The binder covers a compact patch on a transcriptional regulator from Alteromonadales: two helical stretches and the loop between them, where nonpolar side chains lie among polar and charged ones. It is a nanobody of 119 residues, numbered sequentially along the chain rather than by an antibody scheme. All structures and binding outcomes here are computed predictions, not measurements.

Target sequence: MNKVSKSNLKQLAESLENELIKYGATDEAAMALLNSLSTLIKSAKDGSLIDNVENVPGRMSFTEKGLSKYRDLEEAYALFKLEVTLGDFSDIN

Starting nanobody: QVQLVESGGGLVQAGGSLRLSCAASGITFPPDYMGWYRQAPGKERELVAGIMKNGGKTYYADSVKGRFTISRDNAKNTVYLQMNSLKPEDTAVYYCAAITLLGGIKLYWGQGTQVTVSS

A model of the two together, with the target as the first chain:
Amino acid sequence: MNKVSKSNLKQLAESLENELIKYGATDEAAMALLNSLSTLIKSAKDGSLIDNVENVPGRMSFTEKGLSKYRDLEEAYALFKLEVTLGDFSDIN
Amino acid sequence: QVQLVESGGGLVQAGGSLRLSCAASGITFPPDYMGWYRQAPGKERELVAGIMKNGGKTYYADSVKGRFTISRDNAKNTVYLQMNSLKPEDTAVYYCAAITLLGGIKLYWGQGTQVTVSS
């Protein structure tokens, strides 16, 4: 299991946020997902996220609202979701 | 009231250059993201180039990489698009967009500036 670090978590959150912002200007589903994730993304960026998250919004956005057509966004979402749901937070500073 | 004003569009021959500017007013802090989008008749609006406030990370559509350069001046809340080696396919209305995160996520659009590239 990979240990979660605050710097890597911040990098993953920033990558996801950047992709959502880029597509959010022309895709309402991407903007809506950015809104749904905004608190979680903020906590991952500012270091206040110190334990695993049970649920990450966004399944319906990719499966039903068409965001799966944006491969770079889907990858950034998947990496972030895996880190926050399954990462090892035991040593996080 | 936030306002985005584009300038620099016009008619230019293929192979030529234009520089677009977009000034944002009515905001206290520089937008977290500014970008250029374009829409040709009968087509959807598409990303051309985008730039983040911090670190200046940039994004480009594949069709413009190597020809267009986005930059921003945070002191003036202005984003620029230097367009070189223009092609007739670049003909479109170019729109400036800005996204701010503080106080709720908000998206702003300019009114657009026409770029026409003649062959």
């Amino acid at each position: 299991m990979n240990k979660v670090s605050k710097s890597n978590l911040k990098q993953l959150a920033e990558s996801l946020e950047n992709e959502l912002i880029k597509y959010g200007a022309t895709d309402e589903a991407a903007m809506a997902l950015l809104n749904s994730l905004s608190t979680l993304i903020k906590s991952a960026k500012d270091g206040s996220l110190i334990d695993n998250v049970e649920n990450v919004p966004g399944r319906m956005s990719f499966t039903e609202k068409g965001l799966s057509k944006y491969r770079d966004l889907e990858e950034a979402y998947a990496l972030f979701k895996l880190e926050v749901t399954l990462g090892d937070f035991s040593d996080i500073n | 009231q936030v306002q985005l004003v584009e300038s620099g569009g016009g008619l230019v021959q293929a192979g030529g250059s234009l520089r677009l500017s977009c000034a944002a007013s009515g905001i206290t802090f520089p937008p977290d993201y500014m970008g250029w989008y374009r829409q040709a008749p009968g087509k959807e609006r598409e990303l051309v180039a985008g730039i983040m406030k911090n670190g200046g990370k940039t994004y480009y559509a594949d069709s413009v990489k190597g020809r267009f350069t986005i930059s921003r001046d945070n002191a003036k809340n202005t984003v620029y698009l230097q367009m070189n080696s223009l092609k007739p396919e670049d003909t479109a209305v170019y729109y400036c967009a800005a996204i701010t995160l503080l106080g709720g996520i908000k998206l702003y659009w300019g009114q657009g500036t026409q770029v026409t590239v003649s062959s």

At the outset, the nanobody's binding loops (CDR1, CDR2 and CDR3) and part of its framework meet target N18, I21, K22, M31, L34 and N35 in the helices, and A25 and T26 in the loop. Each step changes the nanobody and is compared with the incumbent, the best design so far.

## Step 1: Position 105

What does I105→M do in CDR3?

Result: Predicted binding is sharply reduced. I105 rests against target M31, L34 and N35, whereas the methionine variant has no reliable binding arrangement. Both side chains are nonpolar, so the loss may reflect shape or methionine's greater flexibility.

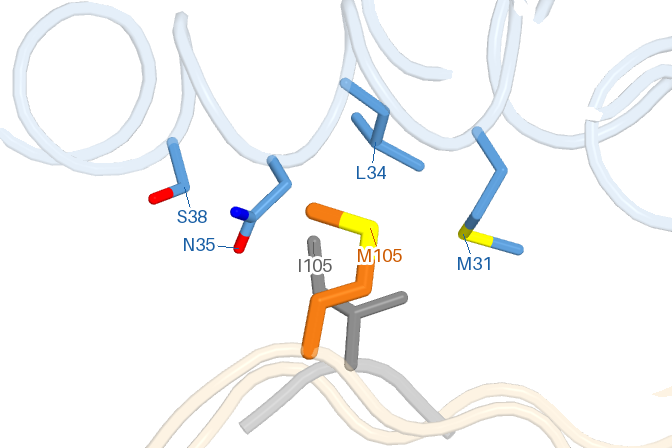
I105→M beside target M31, L34, N35 and S38, with the old side chain gray, the new one orange and target residues blue. Throughout, dashed lines are the polar contacts of just the one model drawn; the text follows the consensus of the predictions, so the two can differ.

## Step 2: Position 58

How does T58→A in CDR2 fare?

Result: The change is predicted to be tolerated, with about the same binding. Neither threonine nor alanine makes lasting contact with the target, which probably explains the indifference. The starting design remains the incumbent.

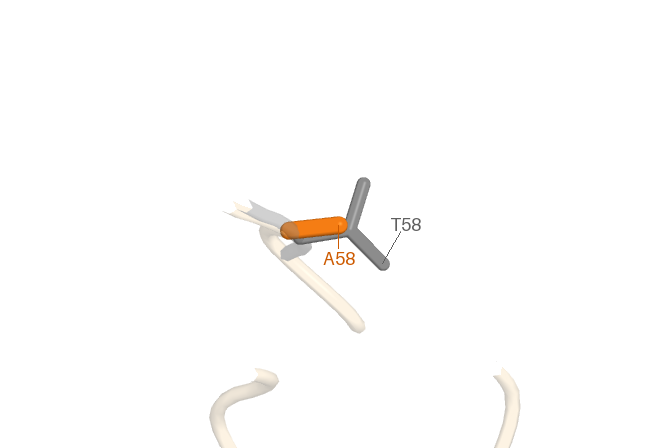
T58→A, with no target residue near enough to be drawn.

## Step 3: Positions 33, 57, 59 and 99

What follows from Y33→K in CDR1, K57→R and Y59→V in CDR2, and I99→E in CDR3?

Result: The set is predicted to be highly damaging. In the incumbent, Y33 and I99 cover target I21, and I99 also meets A25. Y59 hydrogen-bonds to target N18 and lies along K22, while K57 only grazes N18.

The variant cannot be placed on the target with confidence. Burying charges against I21 is a plausible cost, but no single change can be blamed.

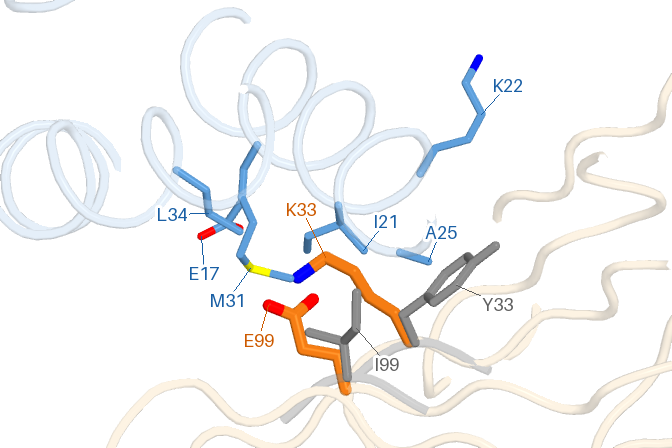
Y33→K and I99→E, laid onto the earlier design's pose, near target I21, K22 and A25.

## Step 4: Positions 99, 105 and 107

What happens with I99→F, I105→Y and L107→N, all in CDR3?

Result: Together they are predicted to destabilize the complex severely. The three original side chains form a nonpolar surface over target I21, A25, M31 and L34. Two rings and a polar amide may fit it poorly, though the variant yields no dependable pose to inspect.

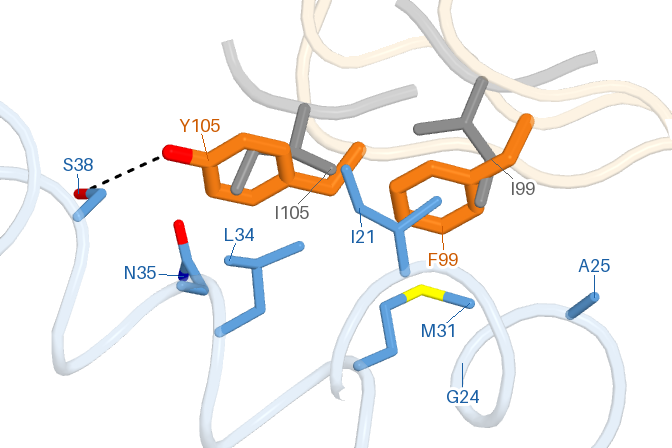
I105→Y and I99→F near target I21, A25, M31, L34 and N35.

## Step 5: Position 59

What is the effect of Y59→F in CDR2?

Result: Predicted binding is improved, and this variant becomes the incumbent. Removing the hydroxyl ends the hydrogen bond to target N18, but the ring still lies against N18 and K22. That bond therefore seems dispensable.

Elsewhere, I99 loses contact with target I21 and framework W109 with target T26, so the contacts do not readily explain the gain.

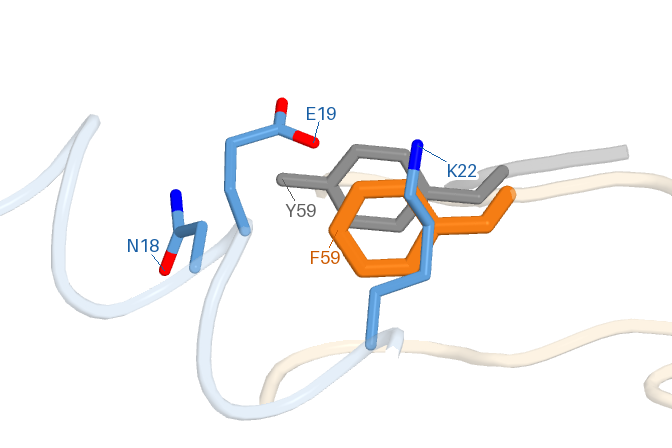
Y59→F beside target N18, E19 and K22.

## Step 6: Position 105

How does the incumbent respond to I105→W?

Result: The change is predicted to be very damaging. I105 sits against target L34 and N35 in this incumbent, and with tryptophan no convincing complex emerges. The large ring may be hard to accommodate among the present neighbours.

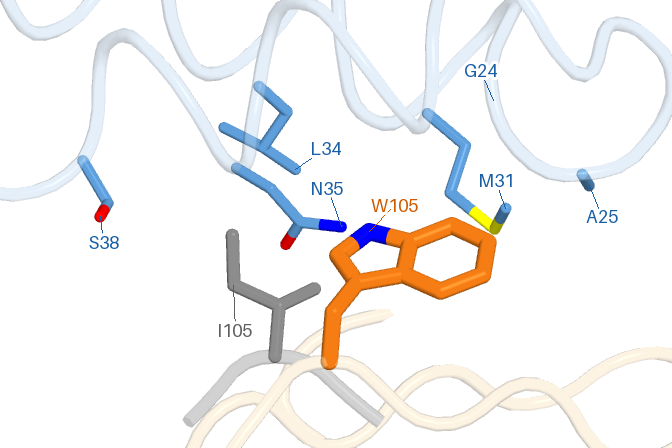
I105→W near target M31, L34, N35 and S38.

## Step 7: Position 59

What does F59→E do in CDR2?

Result: Predicted binding is greatly reduced. The glutamate keeps contact with target K22 and forms a salt bridge to it, and I99 regains target I21. However, the ring's contact with target N18 is gone, and the new negative charge lies close to target E19. In this setting, those costs may outweigh the salt bridge.

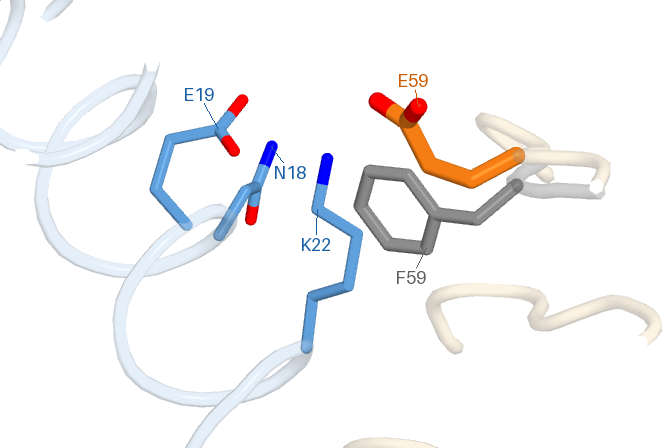
F59→E with target N18, E19 and K22.

## Step 8: Position 33

What comes of Y33→W in CDR1?

Result: It is predicted to destabilize the complex strongly. Y33 leans on target I21, but the tryptophan variant has no trustworthy pose. The wider ring may not suit the surroundings in this incumbent, although there are no new contacts to confirm that.

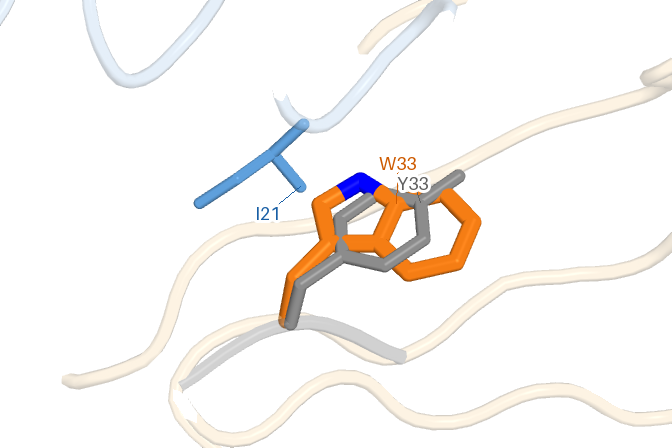
Y33→W, laid onto the earlier design's pose, beside target I21.

## Step 9: Positions 52, 59, 101 and 107

How do M52→S and F59→W in CDR2 fare with L101→T and L107→Y in CDR3?

Result: Predicted binding is much reduced, and the variant's placement is uncertain. In the incumbent, M52 meets target N18 and I21, F59 meets N18 and K22, L101 meets E17 and I21, and L107 meets A25 and M31. The set shrinks two side chains around target I21 and enlarges the other two, and either could contribute.

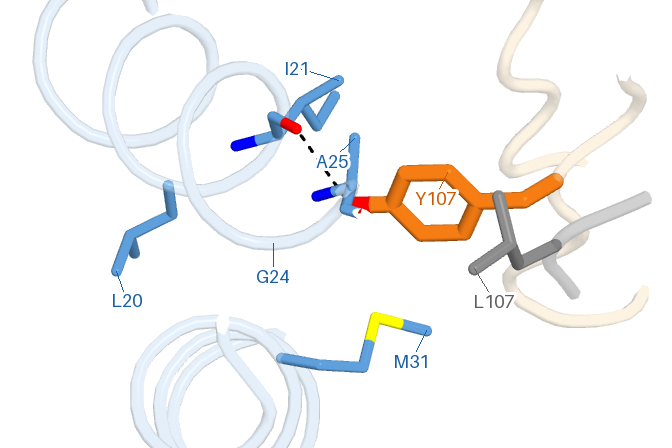
L107→Y near target L20, I21, G24, A25 and M31.

## Step 10: Position 107

What about L107→W in CDR3?

Result: This change is predicted to be severely damaging. Leucine fits against target A25 and M31, while tryptophan leaves the nanobody without a well-defined position. Space beside the target's loop may be too limited for so large a ring.

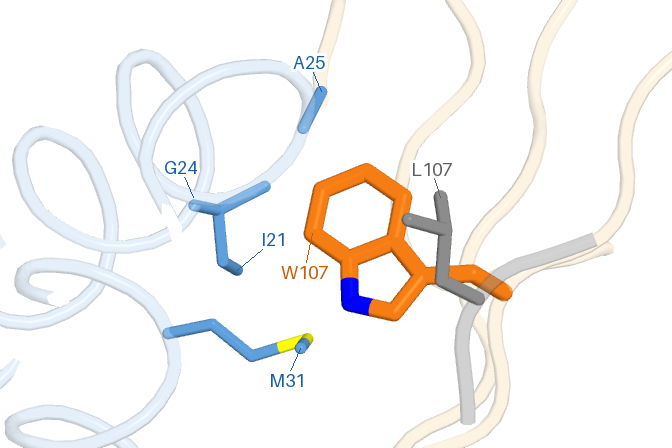
L107→W near target I21, G24, A25 and M31.

## Step 11: Positions 59, 101 and 105

What happens when F59→E, L101→F and I105→W are combined?

Result: The combination is predicted to be advantageous, and all three changes pass into the new incumbent. W105 keeps the contacts with target L34 and N35, extends to E17 and I21, and hydrogen-bonds to N35 through the backbone. Position 101 gives up target E17 and I21, with F101 only brushing S38.

E59 trades contact with target N18 for a salt bridge to K22, this time without a close approach to E19. I99 now meets target I21, G24 and A25, while framework L47 loses K22 and L107 loses M31.

Both F59→E and I105→W were predicted to be very damaging alone. Tryptophan may be taking over space that L101 vacates, but the three contributions cannot be separated.

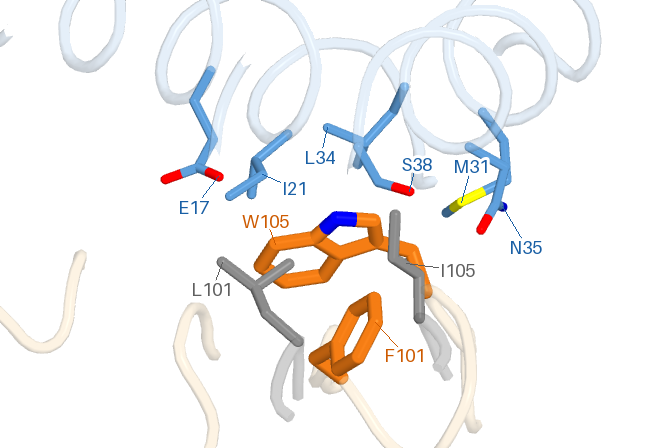
I105→W and L101→F near target E17, I21, L34, N35 and S38.

## Step 12: Positions 101, 105 and 107

What is the outcome of F101→L, W105→S and L107→M in CDR3?

Result: Predicted binding is drastically reduced, and no credible pose remains. Serine is too small to span target E17, I21, L34 and N35 as W105 does, which is a likely cause. F101, just touching target S38, and L107, on A25, are replaced too and may share responsibility.

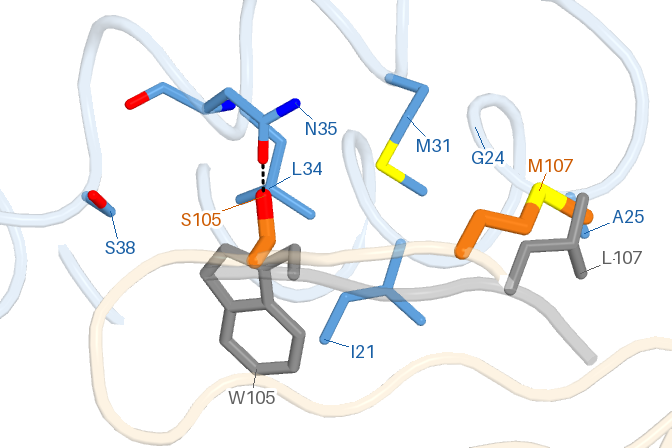
W105→S and L107→M near target I21, A25, M31, L34 and N35.

## Step 13: Positions 101, 105 and 107

How do F101→Y, W105→Y and L107→R compare with the incumbent?

Result: The trio is predicted to destabilize the complex. Y101 reaches target K42. Y105 hydrogen-bonds to target E17, keeps L34 and N35 and adds S38, but no longer covers I21. R107 stays on target A25, hydrogen-bonds to the backbone of G24 and A25, and forms a salt bridge with E28.

Meanwhile, I99 loses target G24, and W109 shifts from A25 to T26. The added polar bonds may not repay the lost nonpolar contact, since polar groups must shed water to form them.

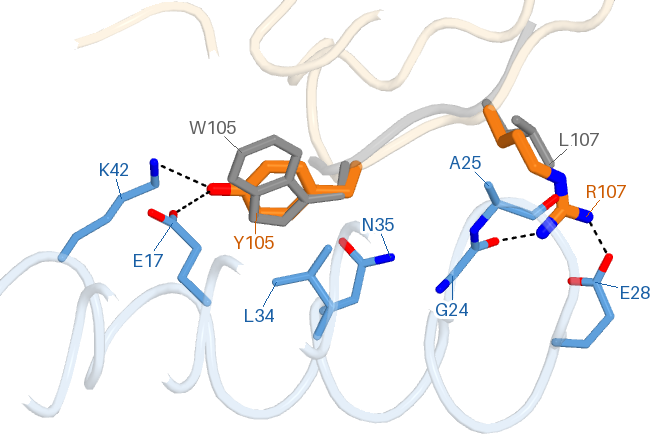
W105→Y and L107→R with target E17, G24, A25, E28, L34 and N35.

## Step 14: Position 52

What does M52→Y do in CDR2?

Result: It is predicted to stabilize the complex and is carried forward. Like methionine, tyrosine lies against target N18 and I21, but it also hydrogen-bonds to the N18 backbone. Adding a bond while preserving the packing probably accounts for the gain.

The improvement comes even though I99 loses target G24 and E59 sits near target E19, so that like-charge pairing is not prohibitive by itself.

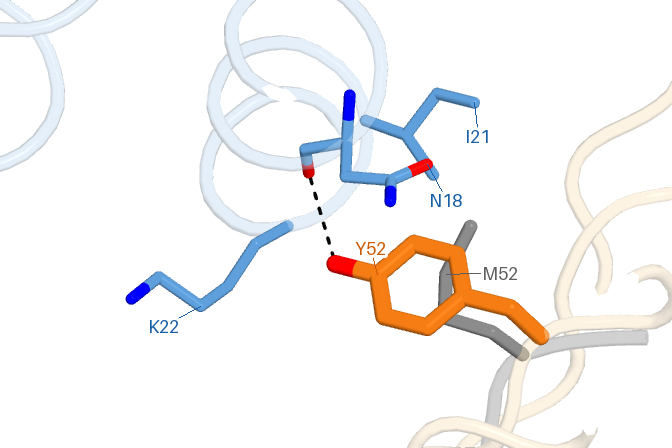
M52→Y beside target N18, I21 and K22.

## Step 15: Positions 99, 105 and 107

What results from I99→M, W105→T and L107→F in CDR3?

Result: These changes are predicted to be highly damaging. M99 keeps target I21 but loses A25 and M31, while F107 spreads from A25 onto I21, G24 and M31. T105 meets target M31, L34 and N35 and hydrogen-bonds to N35, but falls short of E17 and I21.

F101 picks up target E17, and E59 is no longer close to E19. These gains apparently fail to make up for the coverage that W105 and I99 provide.

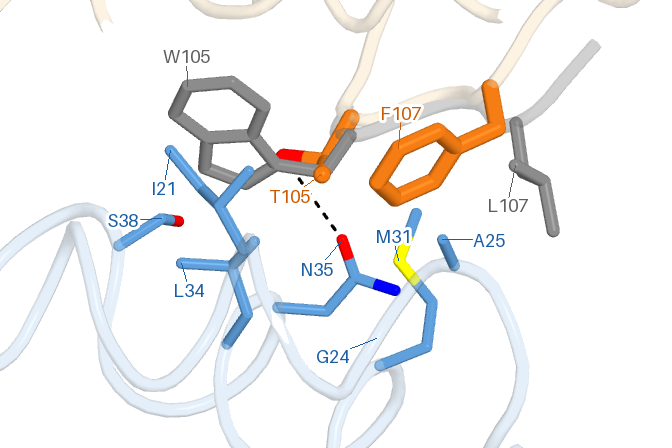
W105→T and L107→F near target I21, G24, A25, M31, L34 and N35.

## Step 16: Positions 33, 55, 58 and 104

What happens with Y33→W in CDR1, G55→S and T58→A in CDR2, and G104→R in CDR3?

Result: Predicted binding is improved, and all four changes are kept. W33 holds on to target I21 and adds K22, while I99 regains target G24. Positions 55 and 58 have no stable target contact before or after, and R104, like the glycine, only skims target N35.

The broader contact of W33 is a plausible contributor, but it is not isolated here. The same change alone was predicted to be very damaging in step 8, so its value seems to depend on the other residues present.

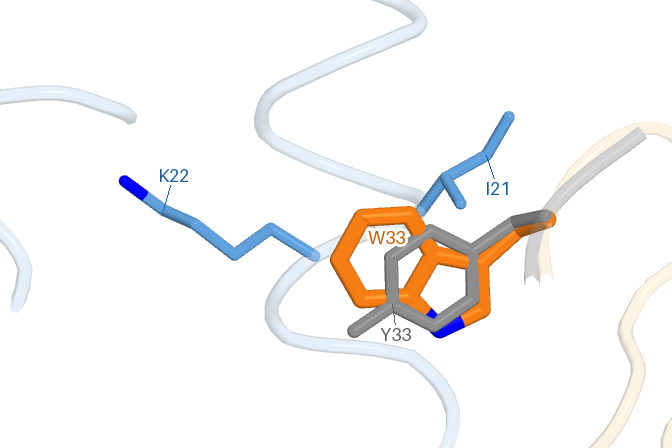
Y33→W beside target I21 and K22.

## What the target favors

The design from step 16 is the best overall, with a confidently modelled interface and far better predicted binding than the start. It carries Y33→W, M52→Y, G55→S, T58→A, Y59→E, L101→F, G104→R and I105→W.

Final nanobody: QVQLVESGGGLVQAGGSLRLSCAASGITFPPDWMGWYRQAPGKERELVAGIYKNSGKAEYADSVKGRFTISRDNAKNTVYLQMNSLKPEDTAVYYCAAITFLGRWKLYWGQGTQVTVSS

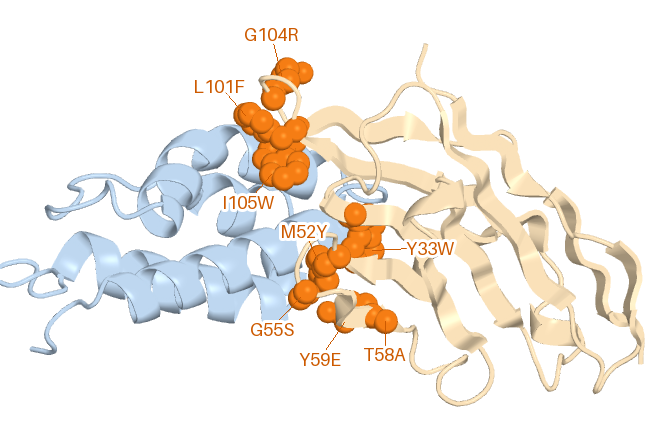
The whole final complex, with the target pale blue, the nanobody pale orange and side chains that differ from the start shown as orange spheres.

The predictions favor surrounding target I21 with nonpolar and aromatic side chains, supplied by nanobody W33, Y52, I99 and W105. Tyrosine at 52 also bonds to the target N18 backbone. Tryptophan at 105 reaches across to target L34 and N35, but is favored only in designs that also carry F101 and E59. Tryptophan at 33 likewise succeeds only in company.

Target K22 is met by W33, L47 and E59. At position 59, phenylalanine is favored over tyrosine early on, while glutamate depends on its partners. Around target A25, the predictions favor keeping aliphatic I99 and L107, alongside framework Y37 and W109, which are never varied.

The predictions argue against tryptophan at 107 and against sets of changes that shrink W105 or put charges beside target I21. They also caution against trading nonpolar coverage for extra hydrogen bonds and salt bridges, and against dismissing a residue after trying it in just one setting.